The site on this sigma24 homolog from Actinomycetota, a specialized sigma subunit of RNA polymerase, posed a problem of mixed chemistry. Its helices presented hydrocarbon side chains, which favor burial, among charged ones, which are costly to remove from water. A 63-residue minibinder with two helices had to accommodate both. All structures and binding effects here were predicted by evaluating modelled interfaces, and none was measured.

Target sequence: MDVERLIRRAQQGDSRAFARLYDLFFDRVFGFVRARVSDVEDAKDLTATVFMRAWEALPAYDVRGVPFAAWLFRIARNAIIDEYRRASREPQRVHEEDAEAVADPQSLDETVIALSDAQRVREALRGLTEEQAAVIVLRFLWDLPIAEVADALGKTEGAVKAMQHRAVRMLAKRLAEMADDAS

Starting binder: LPHFDNLSDMFVYMLEQIVEYYAYQAEVTAEEAADNGGDEDLLAEVEEYLEIPDQVERFLATL

Computed backbone of the complex, before any changes:
């Protein structure tokens, strides 16, 4: 069954069709959320919120409009923005799970504090603007063509190409610096 | 749609897609430069495009 047919059935309240959409997009949504949210349990909760909001908004989604993936991304982006606003009003404590292989943080040894490979990529992505990180994720994790990203973000293809190139240059430079520091 | 067992594999996939894209863009731009008499602006673009795979691959080599 293709994605468009699943969407139409889910719009009519078919929860099994929506469960299939969830299965198809979970890794993408969770990956995007984890790129921006350091606490793994908060990321799981936000991912659940994204799909709950998608289910609620799905009846109004126009299949002839933006691609479903781009529409779902907008919901995920807004959920993360809402979480940042909530967190800025309630300062967070550091969670050991965010380091994935947390040793003793009081040691302050760079090897002990060193981020996992996934966390190093996540930190490099956080050095970008929200839109720059969005372009990279949509283009290279979600595999959307530039035209669909442009539609999703309300930008021209030229603007997306330029933003992508600048964002990727910044990310690649940061990753190379991390690689040099780790050697 | 790829299936990922963990977060690291997902980000490695993303980085590999970036490498493939910019290596291909460098190749296409180099062909265009050759077709235009070695246009200096196009050759500079090739150099910019190739920096990205080089930098990302150095990170990937540490995994």
């Amino acid at each position: 069954m293709d994605v468009e047919r699943l969407i139409r059935r889910a719009q009519q309240g078919d929860s099994r069709a929506f469960a299939r959409l969830y299965d198809l997009f979970f890794d993408r949504v969770f990956g995007f959320v984890r790129a921006r949210v350091s606490d793994v349990e908060d990321a799981k909760d936000l991912t659940a919120t994204v799909f709950m909001r998608a289910w609620e908004a799905l009846p109004a989604y126009d299949v002839r409009g933006v691609p479903f993936a781009a529409w779902l991304f907008r919901i995920a982006r807004n959920a993360i923005i809402d979480e940042y606003r909530r967190a800025s009003r309630e300062p967070q404590r550091v969670h050991e799970e965010d380091a994935e292989a947390v040793a003793d943080p009081q040691s302050l040894d760079e090897t002990v504090i060193a981020l996992s490979d996934a966390q190093r990529v996540r930190e490099a992505l956080r050095g970008l603007t929200e839109e720059q990180a969005a372009v990279i994720v949509l283009r290279f994790l979600w595999d959307l063509p530039i035209a669909e990203v442009a539609d999703a973000l309300g930008k021209t293809e030229g603007a997306v190409k330029a933003m992508q190139h600048r964002a990727v240059r910044m990310l690649a430079k940061r990753l190379a610096e991390m690689a040099d520091d780790a050697s | 749609l790829p299936h990922f067992d963990n977060l690291s594999d997902m980000f490695v996939y993303m980085l590999e897609q970036i490498v493939e894209y910019y290596a291909y863009q460098a190749e296409v731009t180099a062909e265009e430069a050759a077709d235009n008499g070695g246009d200096e602006d196009l050759l500079a673009e090739v150099e910019e495009y190739l920096e990205i795979p080089d930098q990302v691959e150095r990170f990937l080599a540490t995994l």

Each design made one edit to the reference, the best binder so far, which was initially the starting sequence.

## Design 1: Leu1Met

With Leu1Met in place, predicted binding was about the same as for the reference. Leu1, in the binder's opening loop, had rested against target Arg28. The more flexible methionine also reached target Asp27 and Leu141, but extra contact at a presumably mobile chain end apparently counted for little.

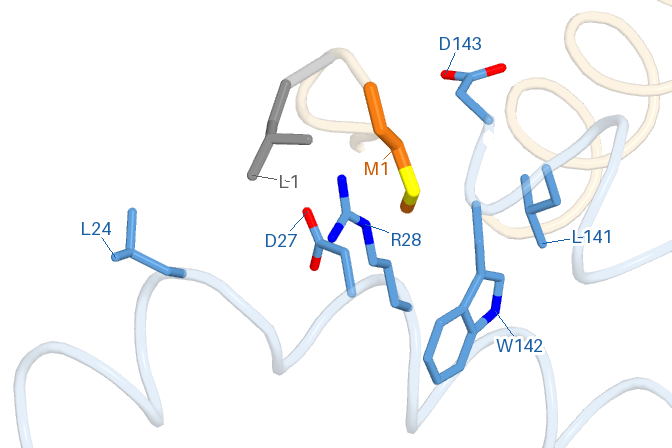
Leu1Met near target Asp27, Arg28 and Leu141, with the old side chain gray, the new one orange and target residues blue. Throughout, dashed lines are the polar contacts of just the one model drawn; the text follows the consensus of the predictions, so the two can differ.

## Design 2: Phe11Asn

Given Phe11Asn, the binder was expected to bind no differently. In the first helix, Phe11 had lain against target Ala118, Val121 and Leu125, whereas the small, polar asparagine retained only Val121. An amide is a poor match for such a nonpolar patch, and the contacts did not readily explain the tolerance.

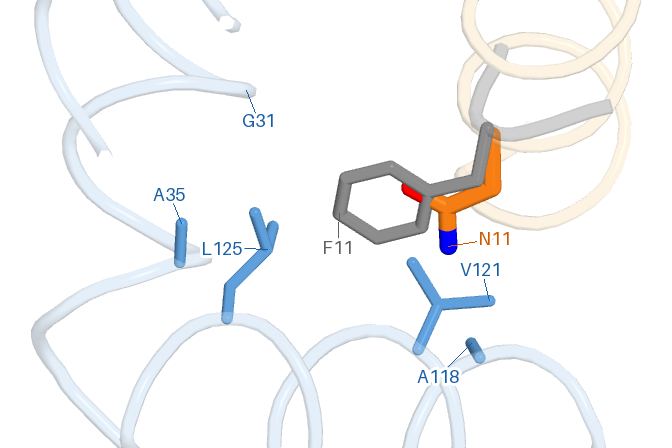
Phe11Asn beside target Ala118, Val121 and Leu125.

## Design 3: Met14Ala

Met14Ala appeared inconsequential for predicted binding. Met14, in the first helix, had extended to target Ile136, Phe140 and Leu141, but alanine's methyl group met only Phe140. Binder Phe11 and Phe59 both changed their packing, which may have offset the lost hydrophobic contact.

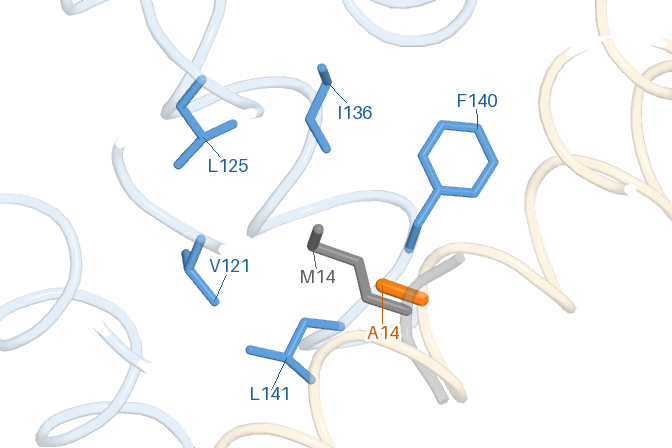
Met14Ala facing target Ile136, Phe140 and Leu141.

## Design 4: Tyr22Ala

The computed effect of Tyr22Ala on binding was neutral. Tyr22, farther along the first helix, had hydrogen-bonded to target Gln164 and touched His165 and Val168. Alanine made no persistent contact, but binder Tyr21 took up a hydrogen bond to Gln164, perhaps standing in for its neighbor.

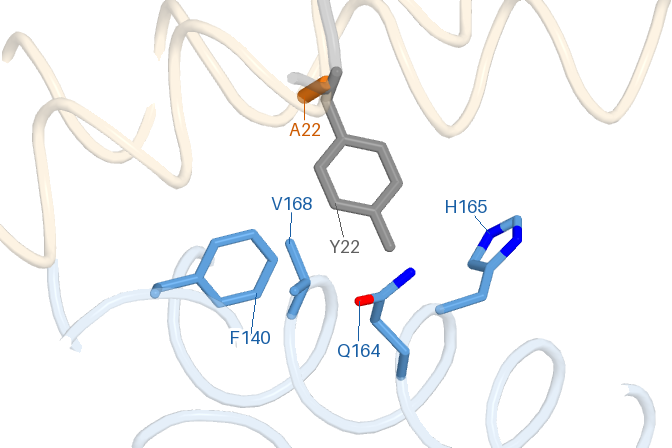
Tyr22Ala near target Gln164, His165 and Val168.

## Design 5: Phe4Ser

Introducing Phe4Ser produced no shift in predicted binding. Serine gave up the contact that Phe4, in the opening loop, had made with target Leu141. The hydrogen bond to target Asp27 survived because it involved the backbone, and the ring seemed dispensable.

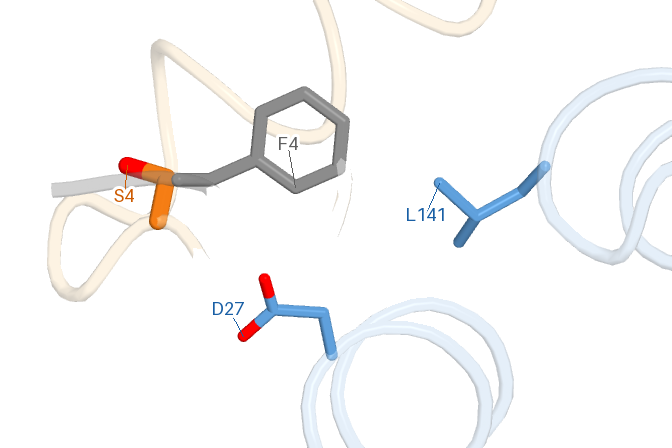
Phe4Ser beside target Asp27 and Leu141.

## Design 6: Leu7Val

With Leu7Val, modelled binding remained level with the reference. Leu7, early in the first helix, had touched target Arg34 and Ala118. Valine kept both and added Phe30. Exchanging one aliphatic group for another left the local chemistry much the same, which probably explained the result.

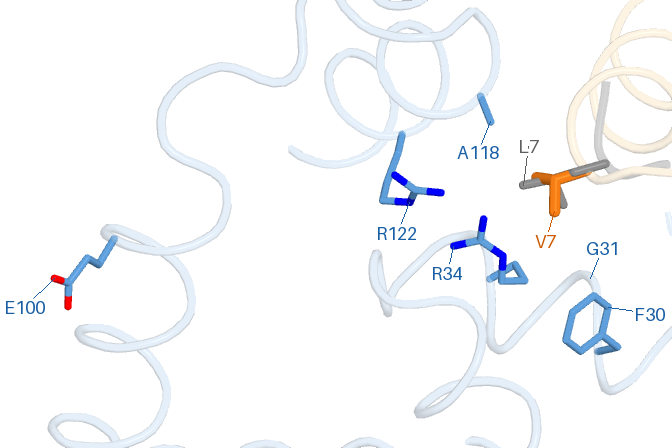
Leu7Val among target Phe30, Arg34 and Ala118.

## Design 7: Gln55Tyr

A binder carrying Gln55Tyr was predicted to hold the target about as well as the reference. In the second helix, Gln55 had covered target Ala172 and Ala176, and tyrosine additionally reached Lys173. A ring can lie along a lysine's hydrocarbon stem, but this contact may have been too exposed to matter.

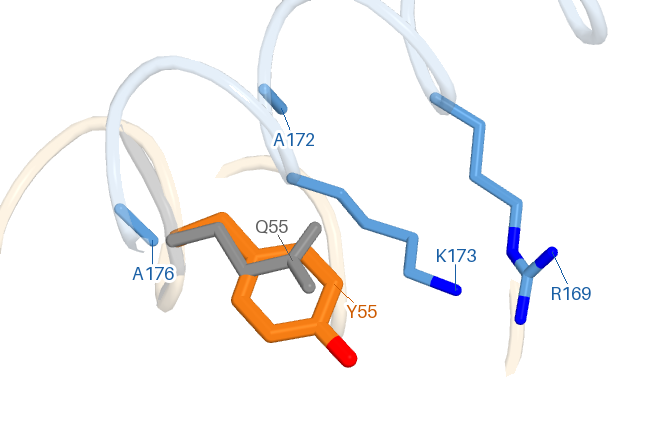
Gln55Tyr over target Ala172, Lys173 and Ala176.

## Design 8: Tyr49Leu

Tyr49Leu amounted to neither gain nor loss in computed binding. Tyr49, in the second helix, had leaned on target His165, which the shorter leucine only grazed. Binder Glu48 meanwhile formed a salt bridge with target Arg169, so the ring was either unimportant or compensated for.

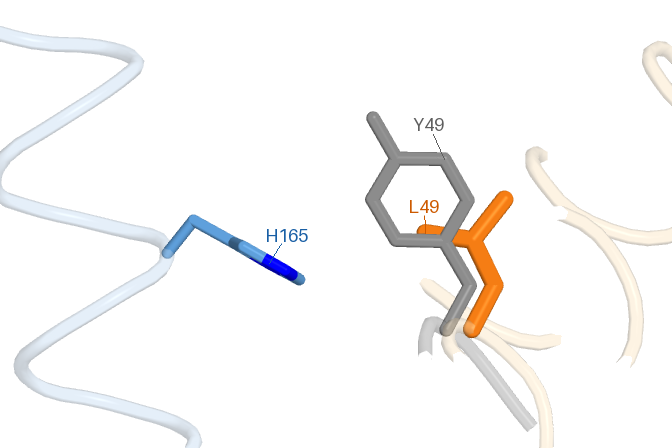
Tyr49Leu beside target His165.

## Design 9: Leu1Phe

The predicted effect of Leu1Phe was negligible. Phenylalanine kept leucine's contact with target Arg28 and added Asp27, while binder Phe4 lost its backbone hydrogen bond to that aspartate. Together with the methionine result, this suggested little preference among large nonpolar residues at the terminus.

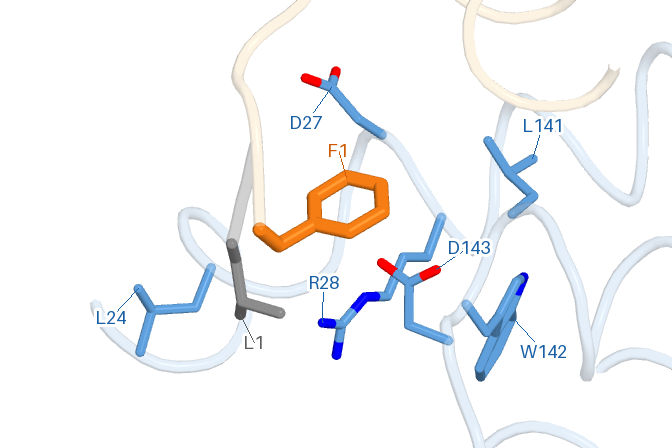
Leu1Phe near target Asp27 and Arg28.

## Design 10: Tyr22Phe

Introducing Tyr22Phe left expected binding unchanged. Removing the hydroxyl preserved the ring's contacts with target His165 and Val168 but eliminated the hydrogen bond to Gln164. As with alanine, binder Tyr21 supplied a replacement, suggesting that either tyrosine could serve. None of the edits so far had been carried forward.

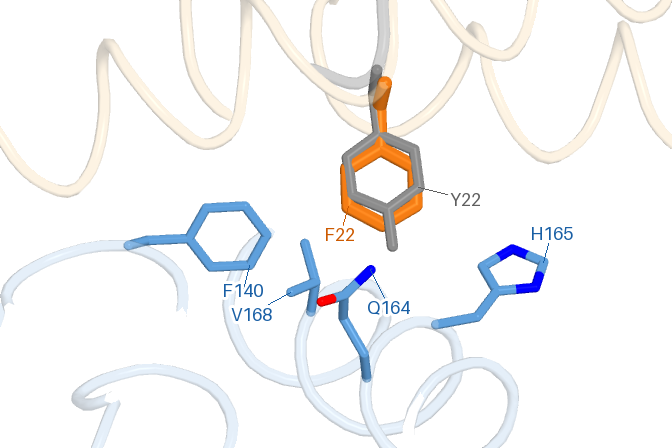
Tyr22Phe near target Gln164, His165 and Val168.

## Design 11: Phe11Trp

With Phe11Trp in place, predicted binding was stronger than for the reference. Tryptophan retained phenylalanine's contacts with target Ala118, Val121 and Leu125 and extended to Ala35, while binder Met14 gained contact with Leu125. The larger indole probably bridged the target helices more completely. Since asparagine had cost nothing evident, phenylalanine may have been too small to exploit this space. This design became the reference.

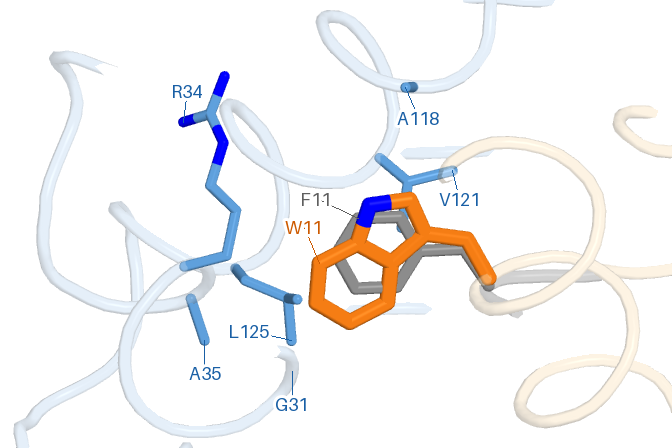
Phe11Trp between target Ala35, Ala118, Val121 and Leu125.

## Design 12: Leu7Glu

Given Leu7Glu, the binder was expected to bind the target better. In the Trp11 reference, Leu7 had touched target Phe30 and Arg34. Glutamate left Phe30, lay against Arg34, Ala118 and Arg122, and formed salt bridges with both arginines. Binder Trp11 also gained contact with target Arg122, and Met14 with Val137.

A carboxylate between two positive groups offered the charge pairing that neither leucine nor valine could, the likely source of the gain. The edit was retained alongside Trp11 in the new reference.

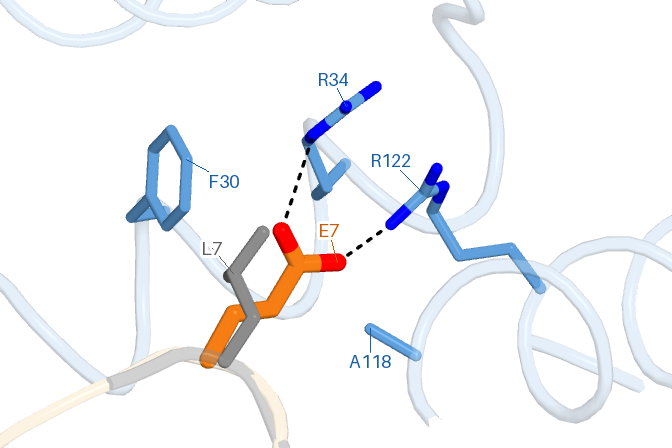
Leu7Glu between target Arg34 and Arg122, with Phe30 and Ala118 nearby.

## Design 13: Phe4Tyr

Phe4Tyr appeared immaterial to modelled binding. Like phenylalanine, tyrosine touched target Asp27 and Leu141 and kept the backbone hydrogen bond to Asp27. Its hydroxyl found no new partner, and the result agreed with the earlier tolerance of serine.

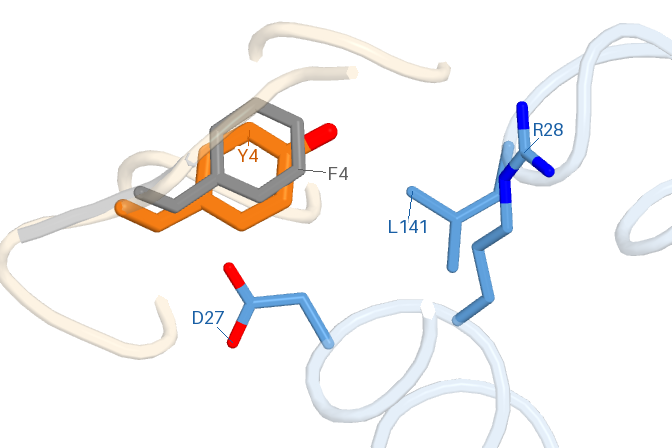
Phe4Tyr beside target Asp27 and Leu141.

## Design 14: Gln17Trp

The effect of Gln17Trp on predicted binding was neutral. Glutamine and tryptophan both met only target Phe140 from this position in the first helix, and binder Met14 lost contact with target Val137. Unlike at position 11, the indole reached no additional residue, which may explain why its bulk went unrewarded.

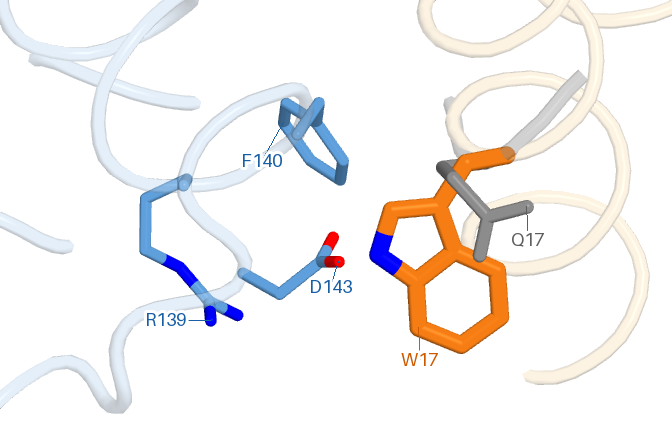
Gln17Trp beside target Phe140.

## Design 15: Tyr21His

Introducing Tyr21His brought no appreciable shift in computed binding. One helical turn beyond Gln17, histidine rested on target Phe140 just as tyrosine had. A smaller, more polar ring apparently sufficed there.

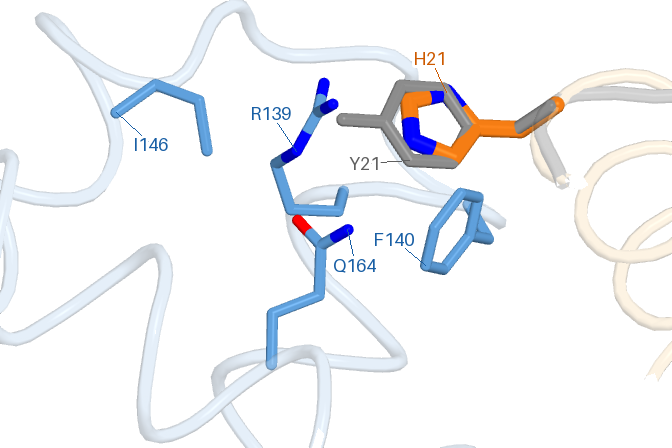
Tyr21His beside target Phe140.

## Design 16: Thr62Ile

With Thr62Ile, predicted binding was comparable to that of the reference. Near the end of the second helix, Thr62 had touched target Ala179 and hydrogen-bonded to Arg120. Isoleucine kept the packing but lost the bond, which water may have replaced at little cost.

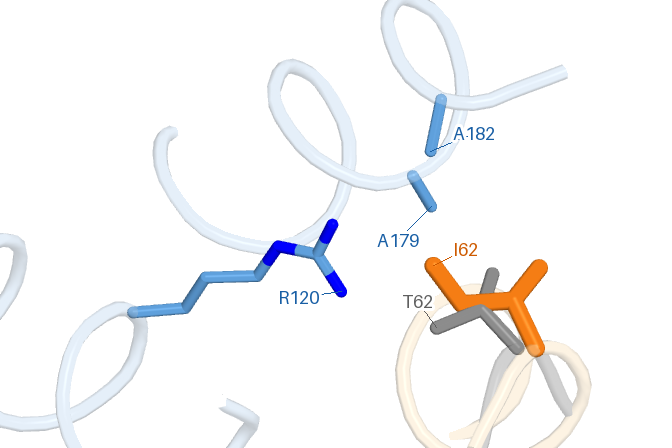
Thr62Ile near target Arg120 and Ala179.

## The final design

The best binder overall was design 12, combining Phe11Trp and Leu7Glu. It was predicted to bind far better than the starting sequence, and its interface was modelled with confidence.

Final binder: LPHFDNESDMWVYMLEQIVEYYAYQAEVTAEEAADNGGDEDLLAEVEEYLEIPDQVERFLATL

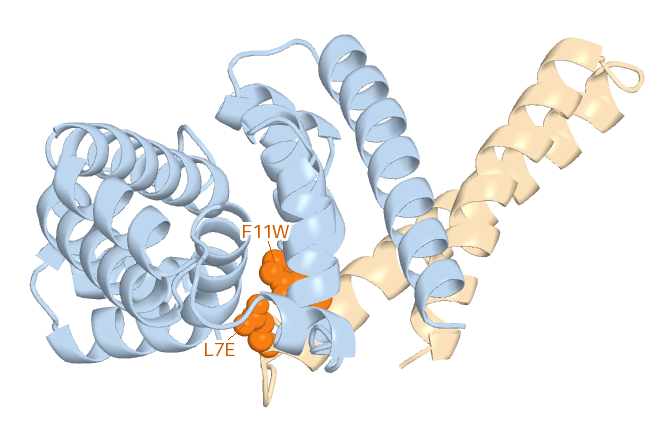
The final complex, with the target pale blue, the binder pale orange and the changed side chains, Glu7 and Trp11, as orange spheres.

## What the target wanted

The predictions favored two features on adjacent turns of the binder's first helix. Position 11 did best with a large aromatic side chain spanning from target Ala35 to Ala118, Val121 and Leu125. Position 7 did best with an acidic side chain between target Arg34 and Arg122, although glutamate was examined only in the presence of Trp11.

Nonpolar contacts supported this pair. Binder Met10, Met14 and Ile18 covered the region around target Phe140 and Leu141, while Ile52, Val56 and Phe59 lay along the helix bearing target Val168, Ala172 and Leu175. Of these, only Met14 was varied, and it tolerated alanine, so their need for hydrophobic side chains remained an inference from structure.

Binder positions 1, 4, 17, 21, 22, 49, 55 and 62 accepted the substitutions tried, though only singly. No edit was predicted to be clearly harmful. The predictions chiefly argued against leaving position 11 underfilled, keeping a hydrocarbon between the arginines at position 7, or adding bulk elsewhere merely to make more contact.